Researcher: The target is a DUF4258 domain-containing protein from Thermodesulfobacteriota: MSQLEWIKAIEEGAVEWSAHALKTMFERDISREAVTHVIRTGEVIEEYPEDRPFPSTLILGFWQNKPLHAVTAYDTAGGRLYIITAYAPDERHFQPDWKVRRIK

The starting nanobody, numbered sequentially like the target, is: QVQLVESGGGLVQAGGSLRLSCTASGRTDGIFAMAWFRQAPGKEREFLATVFLSFGITYYMDSVKGRFTISRDKGKNTVYLQMDSLKPEDTAVYYCTAKALYNGIKQYWGQGTQVTVSS

Modelled complex:
Amino acid sequence: MSQLEWIKAIEEGAVEWSAHALKTMFERDISREAVTHVIRTGEVIEEYPEDRPFPSTLILGFWQNKPLHAVTAYDTAGGRLYIITAYAPDERHFQPDWKVRRIK
Amino acid sequence: QVQLVESGGGLVQAGGSLRLSCTASGRTDGIFAMAWFRQAPGKEREFLATVFLSFGITYYMDSVKGRFTISRDKGKNTVYLQMDSLKPEDTAVYYCTAKALYNGIKQYWGQGTQVTVSS
Repeated sequence: MSQLEWIKAIEEGAVEWSAHALKTMFERDISREAVTHVIRTGEVIEEYPEDRPFPSTLILGFWQNKPLHAVTAYDTAGGRLYIITAYAPDERHFQPDWKVRRIK
Repeated sequence: QVQLVESGGGLVQAGGSLRLSCTASGRTDGIFAMAWFRQAPGKEREFLATVFLSFGITYYMDSVKGRFTISRDKGKNTVYLQMDSLKPEDTAVYYCTAKALYNGIKQYWGQGTQVTVSS
């Protein structure tokens, strides 16, 4: 299970944060703890298994009852999780379930 | 919204070198990875190399590791594929691709550039 591997990576500190992710999180007041919580407990809503070198995913979760999306890539061979970005989904782009993209 | 244009393909003799370029234009601010693929006639598209732009991480398939080098021009959203020690089996159309953040992930492909390696 990929999510169990992600949880292990988080527990071992094998997490890399992109500069883009850190900037976005700072601007939006999103903590690293919130993002790791979402990754551990959230629902995979989009998958890109053909991505090379590392498969990537879009994860929906909740922190303090607010929705968050996290985009990650996981290096299976190295056991490292890469945080590409994280953000709060908005109603202009997602339906109320925060999973289904709005059509225009 | 992102356009990718490959260049640098051509005819080269075995043992020679070529440098491919791929320039991204349009809404490029969300691009986080760029990669090279190739497709020979009658074969499936083959991943070759990628660079994670924010992390500076490169990755190569074993078939090209040591012969091909992916690199980037920081200021221009351009990536290169330096291909050395070329072999006839490297003959293919080479494609550039980019992954970008746009309310999730979106992938873009170039139109490809032909590389032909003669014996």

Modeller: All structures and effects here come from comparing computed predictions, not from measurements.

Researcher: What does F52M in the binder's CDR2 do?

Modeller: The starting design has no reliable pose, so F52 has no contacts to assign. The change is predicted to improve binding, and this mutant becomes the parent. M52 rests on target P53 and F54, where a flexible hydrophobic chain may fit more easily than a rigid ring.

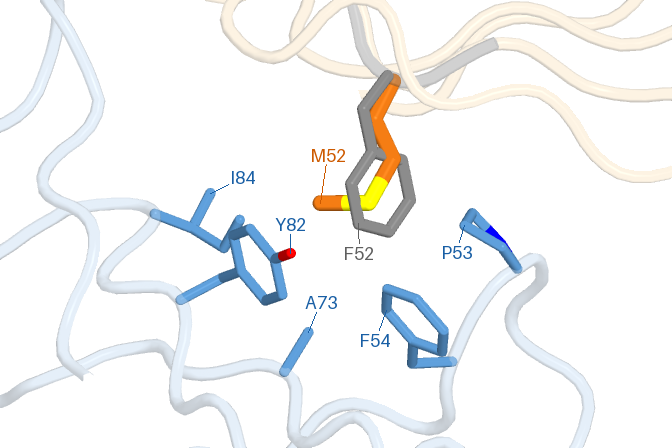
F52M near target P53 and F54, with the old side chain gray, the new one orange and target residues blue. Throughout, dashed lines are the polar contacts of just the one model drawn; the discussion ignores those that don't recur across predictions.

Researcher: And K99Q/G104D in CDR3? K99 forms a salt bridge with target D51, and the G104 backbone hydrogen-bonds to target Y87.

Modeller: The pair is expected to reduce affinity, and the pose becomes uncertain. Losing the positive charge or the glycine's flexibility could each explain it.

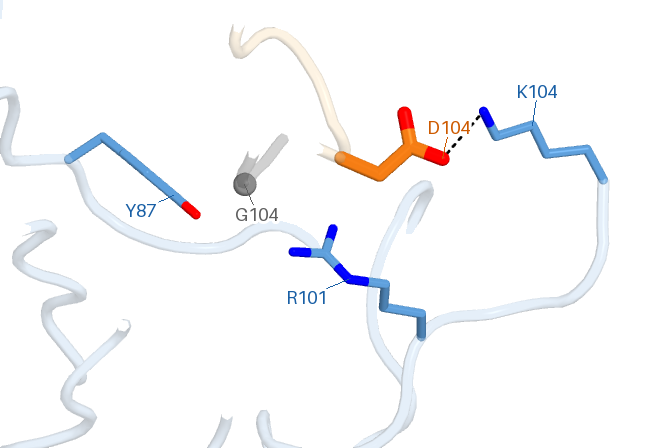
G104D beside target Y87, R101 and K104.

Researcher: What about T50L/F55I? T50 touches target R52 and P53, while F55 covers target E16, W17, S18 and Y82.

Modeller: It ranks far lower, with no dependable pose. Isoleucine may cover that broad patch less well than a flat ring, or leucine may crowd position 50.

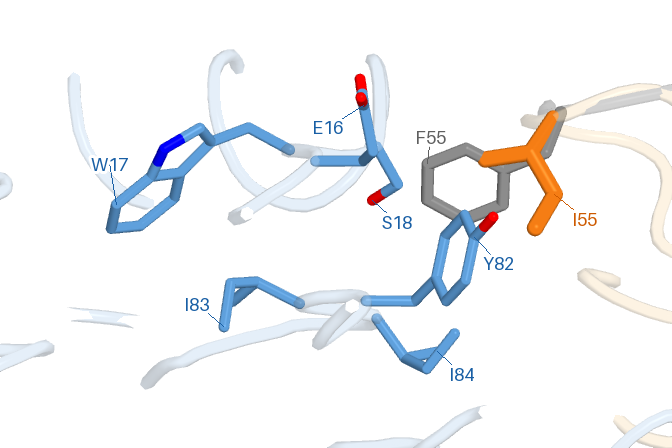
F55I, overlaid on the earlier design's pose, near target E16, W17, S18 and Y82.

Researcher: In A33L/S54F, A33 has no consistent contact and S54 touches target S18.

Modeller: This is expected to enhance affinity greatly, giving a new parent. Binder F54 keeps S18 and reaches target H20 and I84, while L33 grazes target R52. Binder I57 leaves target P53. The added aromatic packing is a plausible cause, though leucine may contribute.

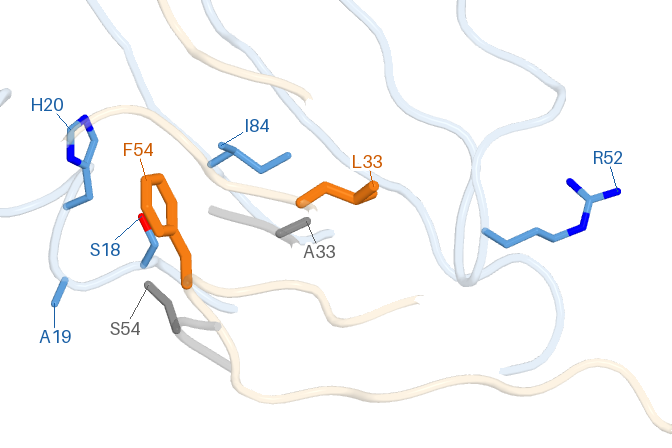
S54F and A33L with target S18, H20, R52 and I84.

Researcher: How does L33A/M52L/K99N/Q107E fare? L33 grazes target R52, M52 sits on target P53 and F54, K99 pairs with target D51, and Q107 has no regular partner.

Modeller: It is predicted to be very damaging, and no clear pose remains. Removing the charge at 99 is again a suspect, but any of the changes could share the blame.

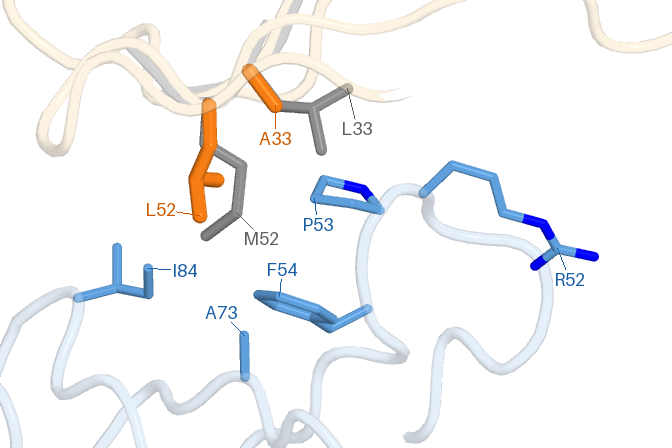
M52L and L33A near target R52, P53 and F54.

Researcher: Consider M34T/K99R/L101I/N103G. M34 has no stable contact, and K99 pairs with target D51. L101 touches target H20, V71, I84 and T85. N103 meets target H93 and makes a backbone hydrogen bond to target R101.

Modeller: The combination ranks higher and is carried forward. R99 forms salt bridges with target E50 and D51 and lies against Y48, so arginine's broad charged group may suit this acidic loop. I101 packs against target V71, T85 and Y87, G103 makes only light contacts, and T34 stays uninvolved. Binder L33 gains target D51, while G104 loses its bond to Y87.

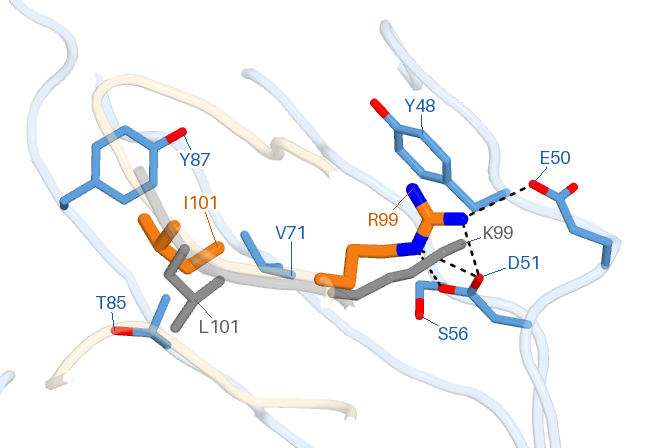
L101I and K99R among target Y48, E50, D51, V71, T85 and Y87.

Researcher: What happens with L33N/F54Y/I57F/Y59M? In that order, the old residues touch target D51, H20 and I84, Y82, and R52 and P53.

Modeller: Binding is predicted to be impaired. Yet N33 hydrogen-bonds to the target R52 backbone, Y54 hydrogen-bonds to H20, F57 adds target F54, and M59 keeps both partners. The contacts don't explain the decline.

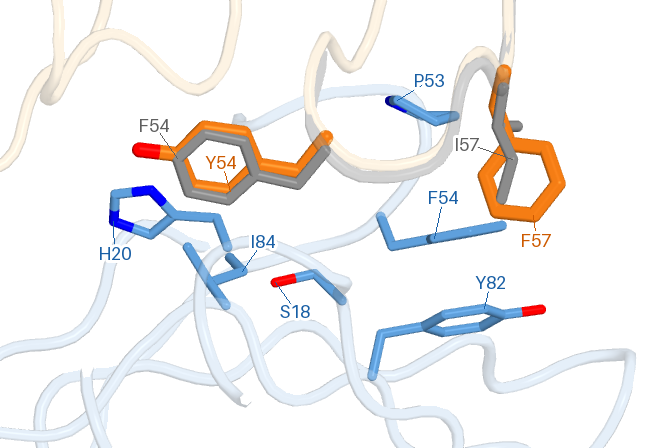
F54Y and I57F near target S18, H20, F54, Y82 and I84.

Researcher: And F32H/T50N/I57L/R99W? F32 lies on target I84, T50 on R52 and I57 on Y82, while R99 meets Y48, E50 and D51.

Modeller: This mutant ranks far below the parent and has no trustworthy pose. Tryptophan cannot replace arginine's salt bridges, which may matter, though its effect isn't isolated.

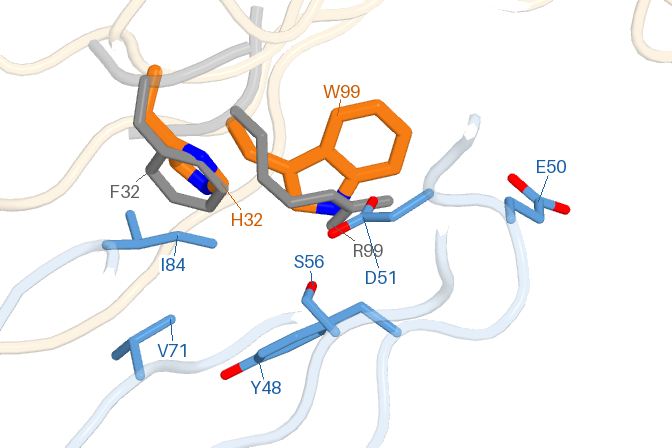
R99W and F32H near target Y48, E50, D51 and I84.

Researcher: What of Y102L alone? The tyrosine only brushes target H93.

Modeller: It is predicted to be tolerated, ranking about level, so the parent stays. Leucine brushes H93 too, suggesting the ring contributes little.

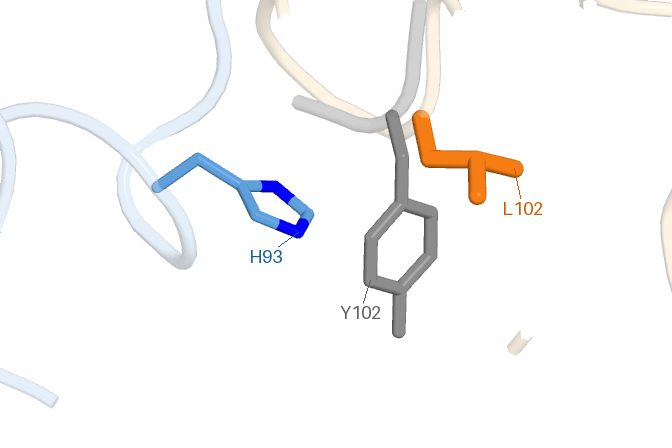
Y102L beside target H93.

Researcher: In D29R/L33D/Y59N, D29 grazes target H20, L33 touches target D51, and Y59 lies across target R52 and P53.

Modeller: A large reduction in affinity is expected. R29 has no lasting contact, D33 only skims R52, and N59 keeps just P53. Binder R99 and I101 lose target Y48 and V71, respectively, despite small gains elsewhere. An acid near D51 and less coverage of R52 could both hurt.

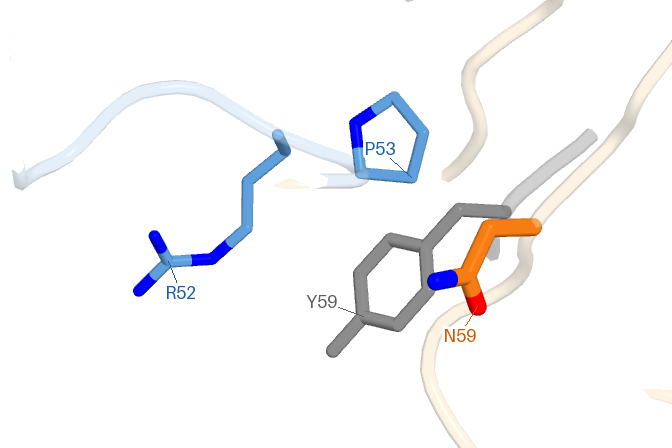
Y59N next to target R52 and P53.

Researcher: How about Y59W/Y102D/K106T? Y59 covers target R52 and P53, Y102 brushes target H93, and K106 sits near the like-charged target R101.

Modeller: The set is predicted to be advantageous and becomes the parent. W59 and D102 keep the same partners, and T106 lightly touches R101. Relief of charge repulsion, a broader ring over arginine and proline, or both may account for it.

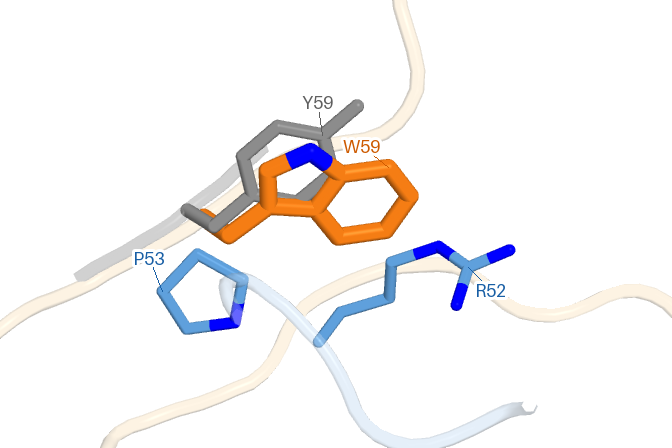
Y59W with target R52 and P53.

Researcher: What does G103E/G104N do? Both glycines skim target Y87 and F94, with G103 also near H93 and G104 near R101.

Modeller: It is predicted to impair binding severely. Both new residues hydrogen-bond to target R101, but binder I105 loses its own backbone bond there, while F55 loses target I83 and W59 loses R52. Replacing the glycines may reshape the loop and shift the binder.

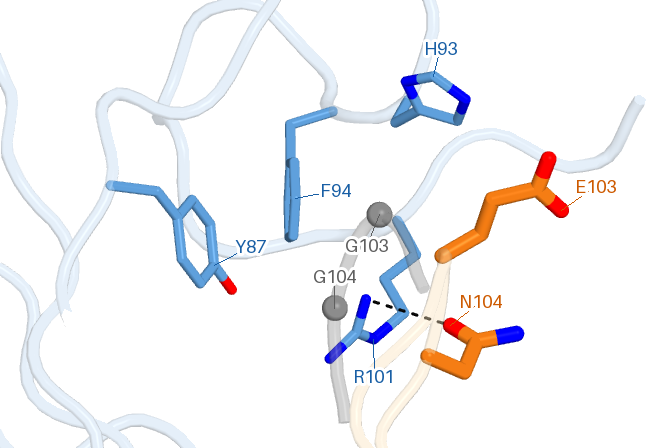
G103E and G104N near target Y87, H93, F94 and R101.

Researcher: Take F55L/I57E/G103Q. F55 spans target E16, S18, Y82 and I83, I57 touches Y82, and G103 skims Y87, H93 and F94.

Modeller: It ranks lower. L55 moves to target F54, Y82 and I84, and E57 to P53 and F54. Q103 adds packing and hydrogen bonds to the target A88 and D90 backbone. Such gains may not repay leaving the E16 and S18 patch or putting a charge against hydrophobic residues.

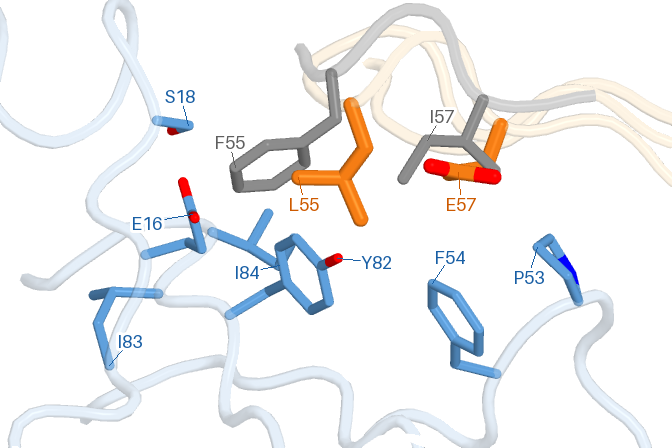
F55L and I57E among target E16, S18, P53, F54 and Y82.

Researcher: And M52F/W59M/I101L/G104D? M52 touches target P53 and F54, W59 covers R52 and P53, I101 meets V71, T85 and Y87, and G104 skims Y87, F94 and R101.

Modeller: Affinity is expected to fall sharply. F52 reaches more residues, M59 keeps its partners, and D104 forms a salt bridge with target R101. However, L101 trades target V71 and Y87 for H20, and binder I105 loses its backbone bond. The new contacts may come at the cost of CDR3's fit.

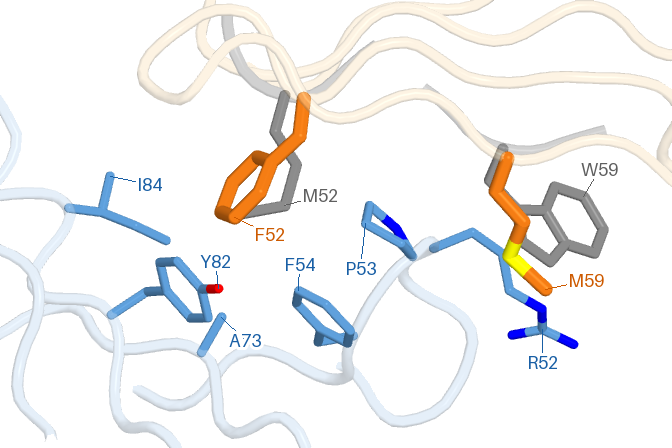
M52F and W59M near target R52, P53, F54, A73, Y82 and I84.

Researcher: What about just W59Y/I101L? W59 lies on target R52 and P53, and I101 on V71, T85 and Y87.

Modeller: These reversions are predicted to be damaging. Y59 keeps both partners, but L101 retains only T85. Isoleucine's branching close to the backbone may fit better here, although the smaller ring at 59 could also count.

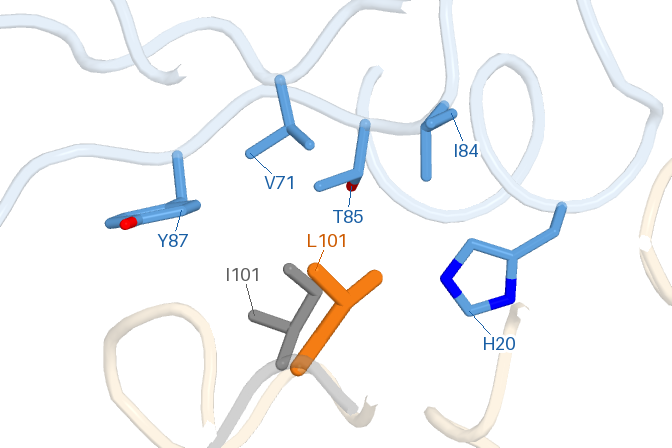
I101L near target V71, T85 and Y87.

Researcher: In D29E/F55L/I57T, D29 grazes target H20, F55 spans E16, S18, Y82 and I83, and I57 touches Y82.

Modeller: The mutant ranks much lower. E29 still grazes H20, but L55 keeps only Y82 and T57 shifts to target P53. Binder T50 loses a hydrogen bond to the target R52 backbone, and M52 loses target F54. Smaller side chains probably loosen CDR2's packing.

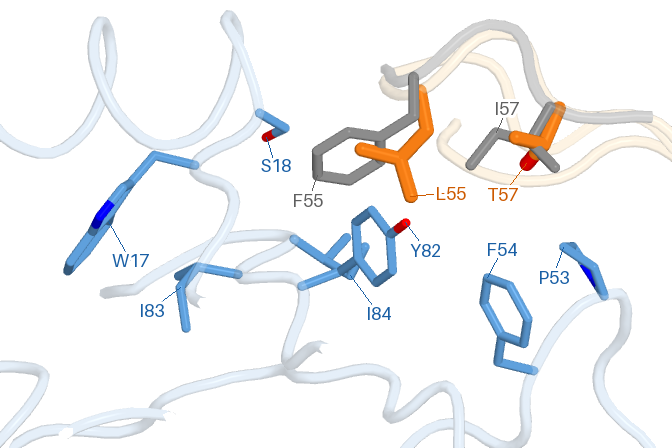
F55L and I57T near target S18, P53, Y82 and I83.

Researcher: How does F55Q/G103L compare? F55 covers that same patch, and G103 skims target Y87, H93 and F94.

Modeller: It is predicted to impair binding greatly. Q55 holds only Y82 and L103 only H93, though binder G104 regains its bond to Y87. Once more, a non-aromatic residue at 55 covers less of the original patch, a likely contributor.

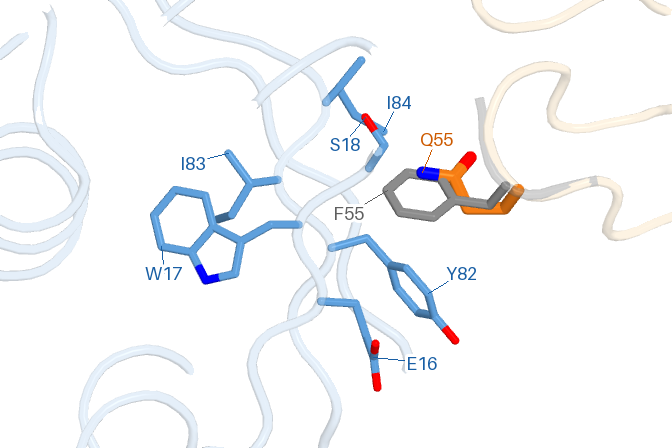
F55Q near target E16, S18, Y82 and I83.

Researcher: And F32H/L33G in CDR1? F32 rests on target I84, and L33 on target D51.

Modeller: Reduced affinity is expected. H32 keeps I84, but G33 has no steady partner. Binder R99 stops packing against D51, and T50 loses its bond to R52. Leucine may help support its neighbours along this target loop.

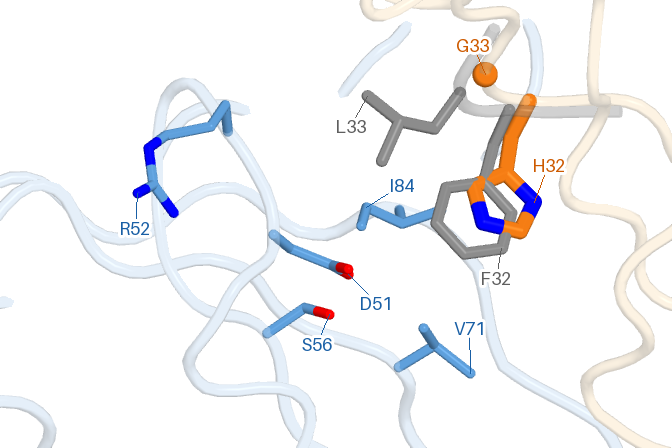
F32H and L33G near target D51, R52 and I84.

Researcher: What does L33N/F54G do? L33 touches target D51, and binder F54 lies on target H20 and I84.

Modeller: It ranks below the parent. G54 merely brushes target S18. N33 bonds to the target R52 backbone and binder D29 to H20, but T50 loses its R52 bond and I101 loses V71. The new polar contacts probably don't replace the lost hydrophobic packing.

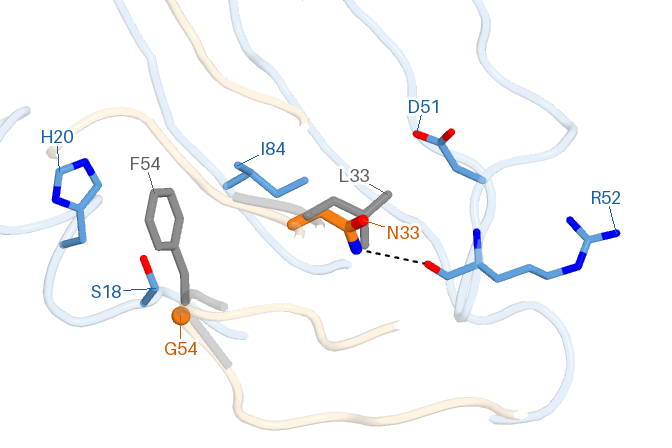
F54G and L33N near target S18, H20, D51, R52 and I84.

Researcher: Which design comes out best?

Modeller: The one combining F52M, A33L/S54F, M34T/K99R/L101I/N103G and Y59W/Y102D/K106T. It ranks far higher than the start and has a confidently predicted interface.

Its sequence is: QVQLVESGGGLVQAGGSLRLSCTASGRTDGIFLTAWFRQAPGKEREFLATVMLFFGITWYMDSVKGRFTISRDKGKNTVYLQMDSLKPEDTAVYYCTARAIDGGITQYWGQGTQVTVSS

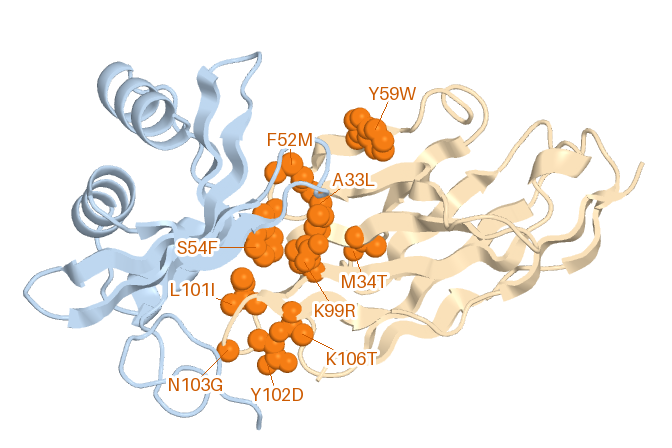
The final complex, with the target pale blue, the binder pale orange and side chains that differ from the start as orange spheres.

Researcher: So what does this target want from a binder?

Modeller: The predictions favor broad hydrophobic packing plus a well-placed positive charge. In CDR2, that means phenylalanine at 54 against target H20 and I84, phenylalanine at 55 across E16, S18, Y82 and I83, and isoleucine at 57 on Y82. The target loop from D51 to F54 takes binder L33, F47, T50, M52 and W59, with T50 bonding to its backbone. Binder F32 adds packing on target I84.

In CDR3, they favor arginine at 99 for target D51 and Y48, isoleucines at 101 and 105 around target V71, and glycines at 103 and 104. Position 102 seems permissive.

They argue against removing the charge at 99, shrinking the aromatic residues, adding bulk at those glycines, or placing a lysine near target R101. Most of these changes come in groups, so individual roles remain inferences, and extra hydrogen bonds alone are a poor guide to predicted affinity.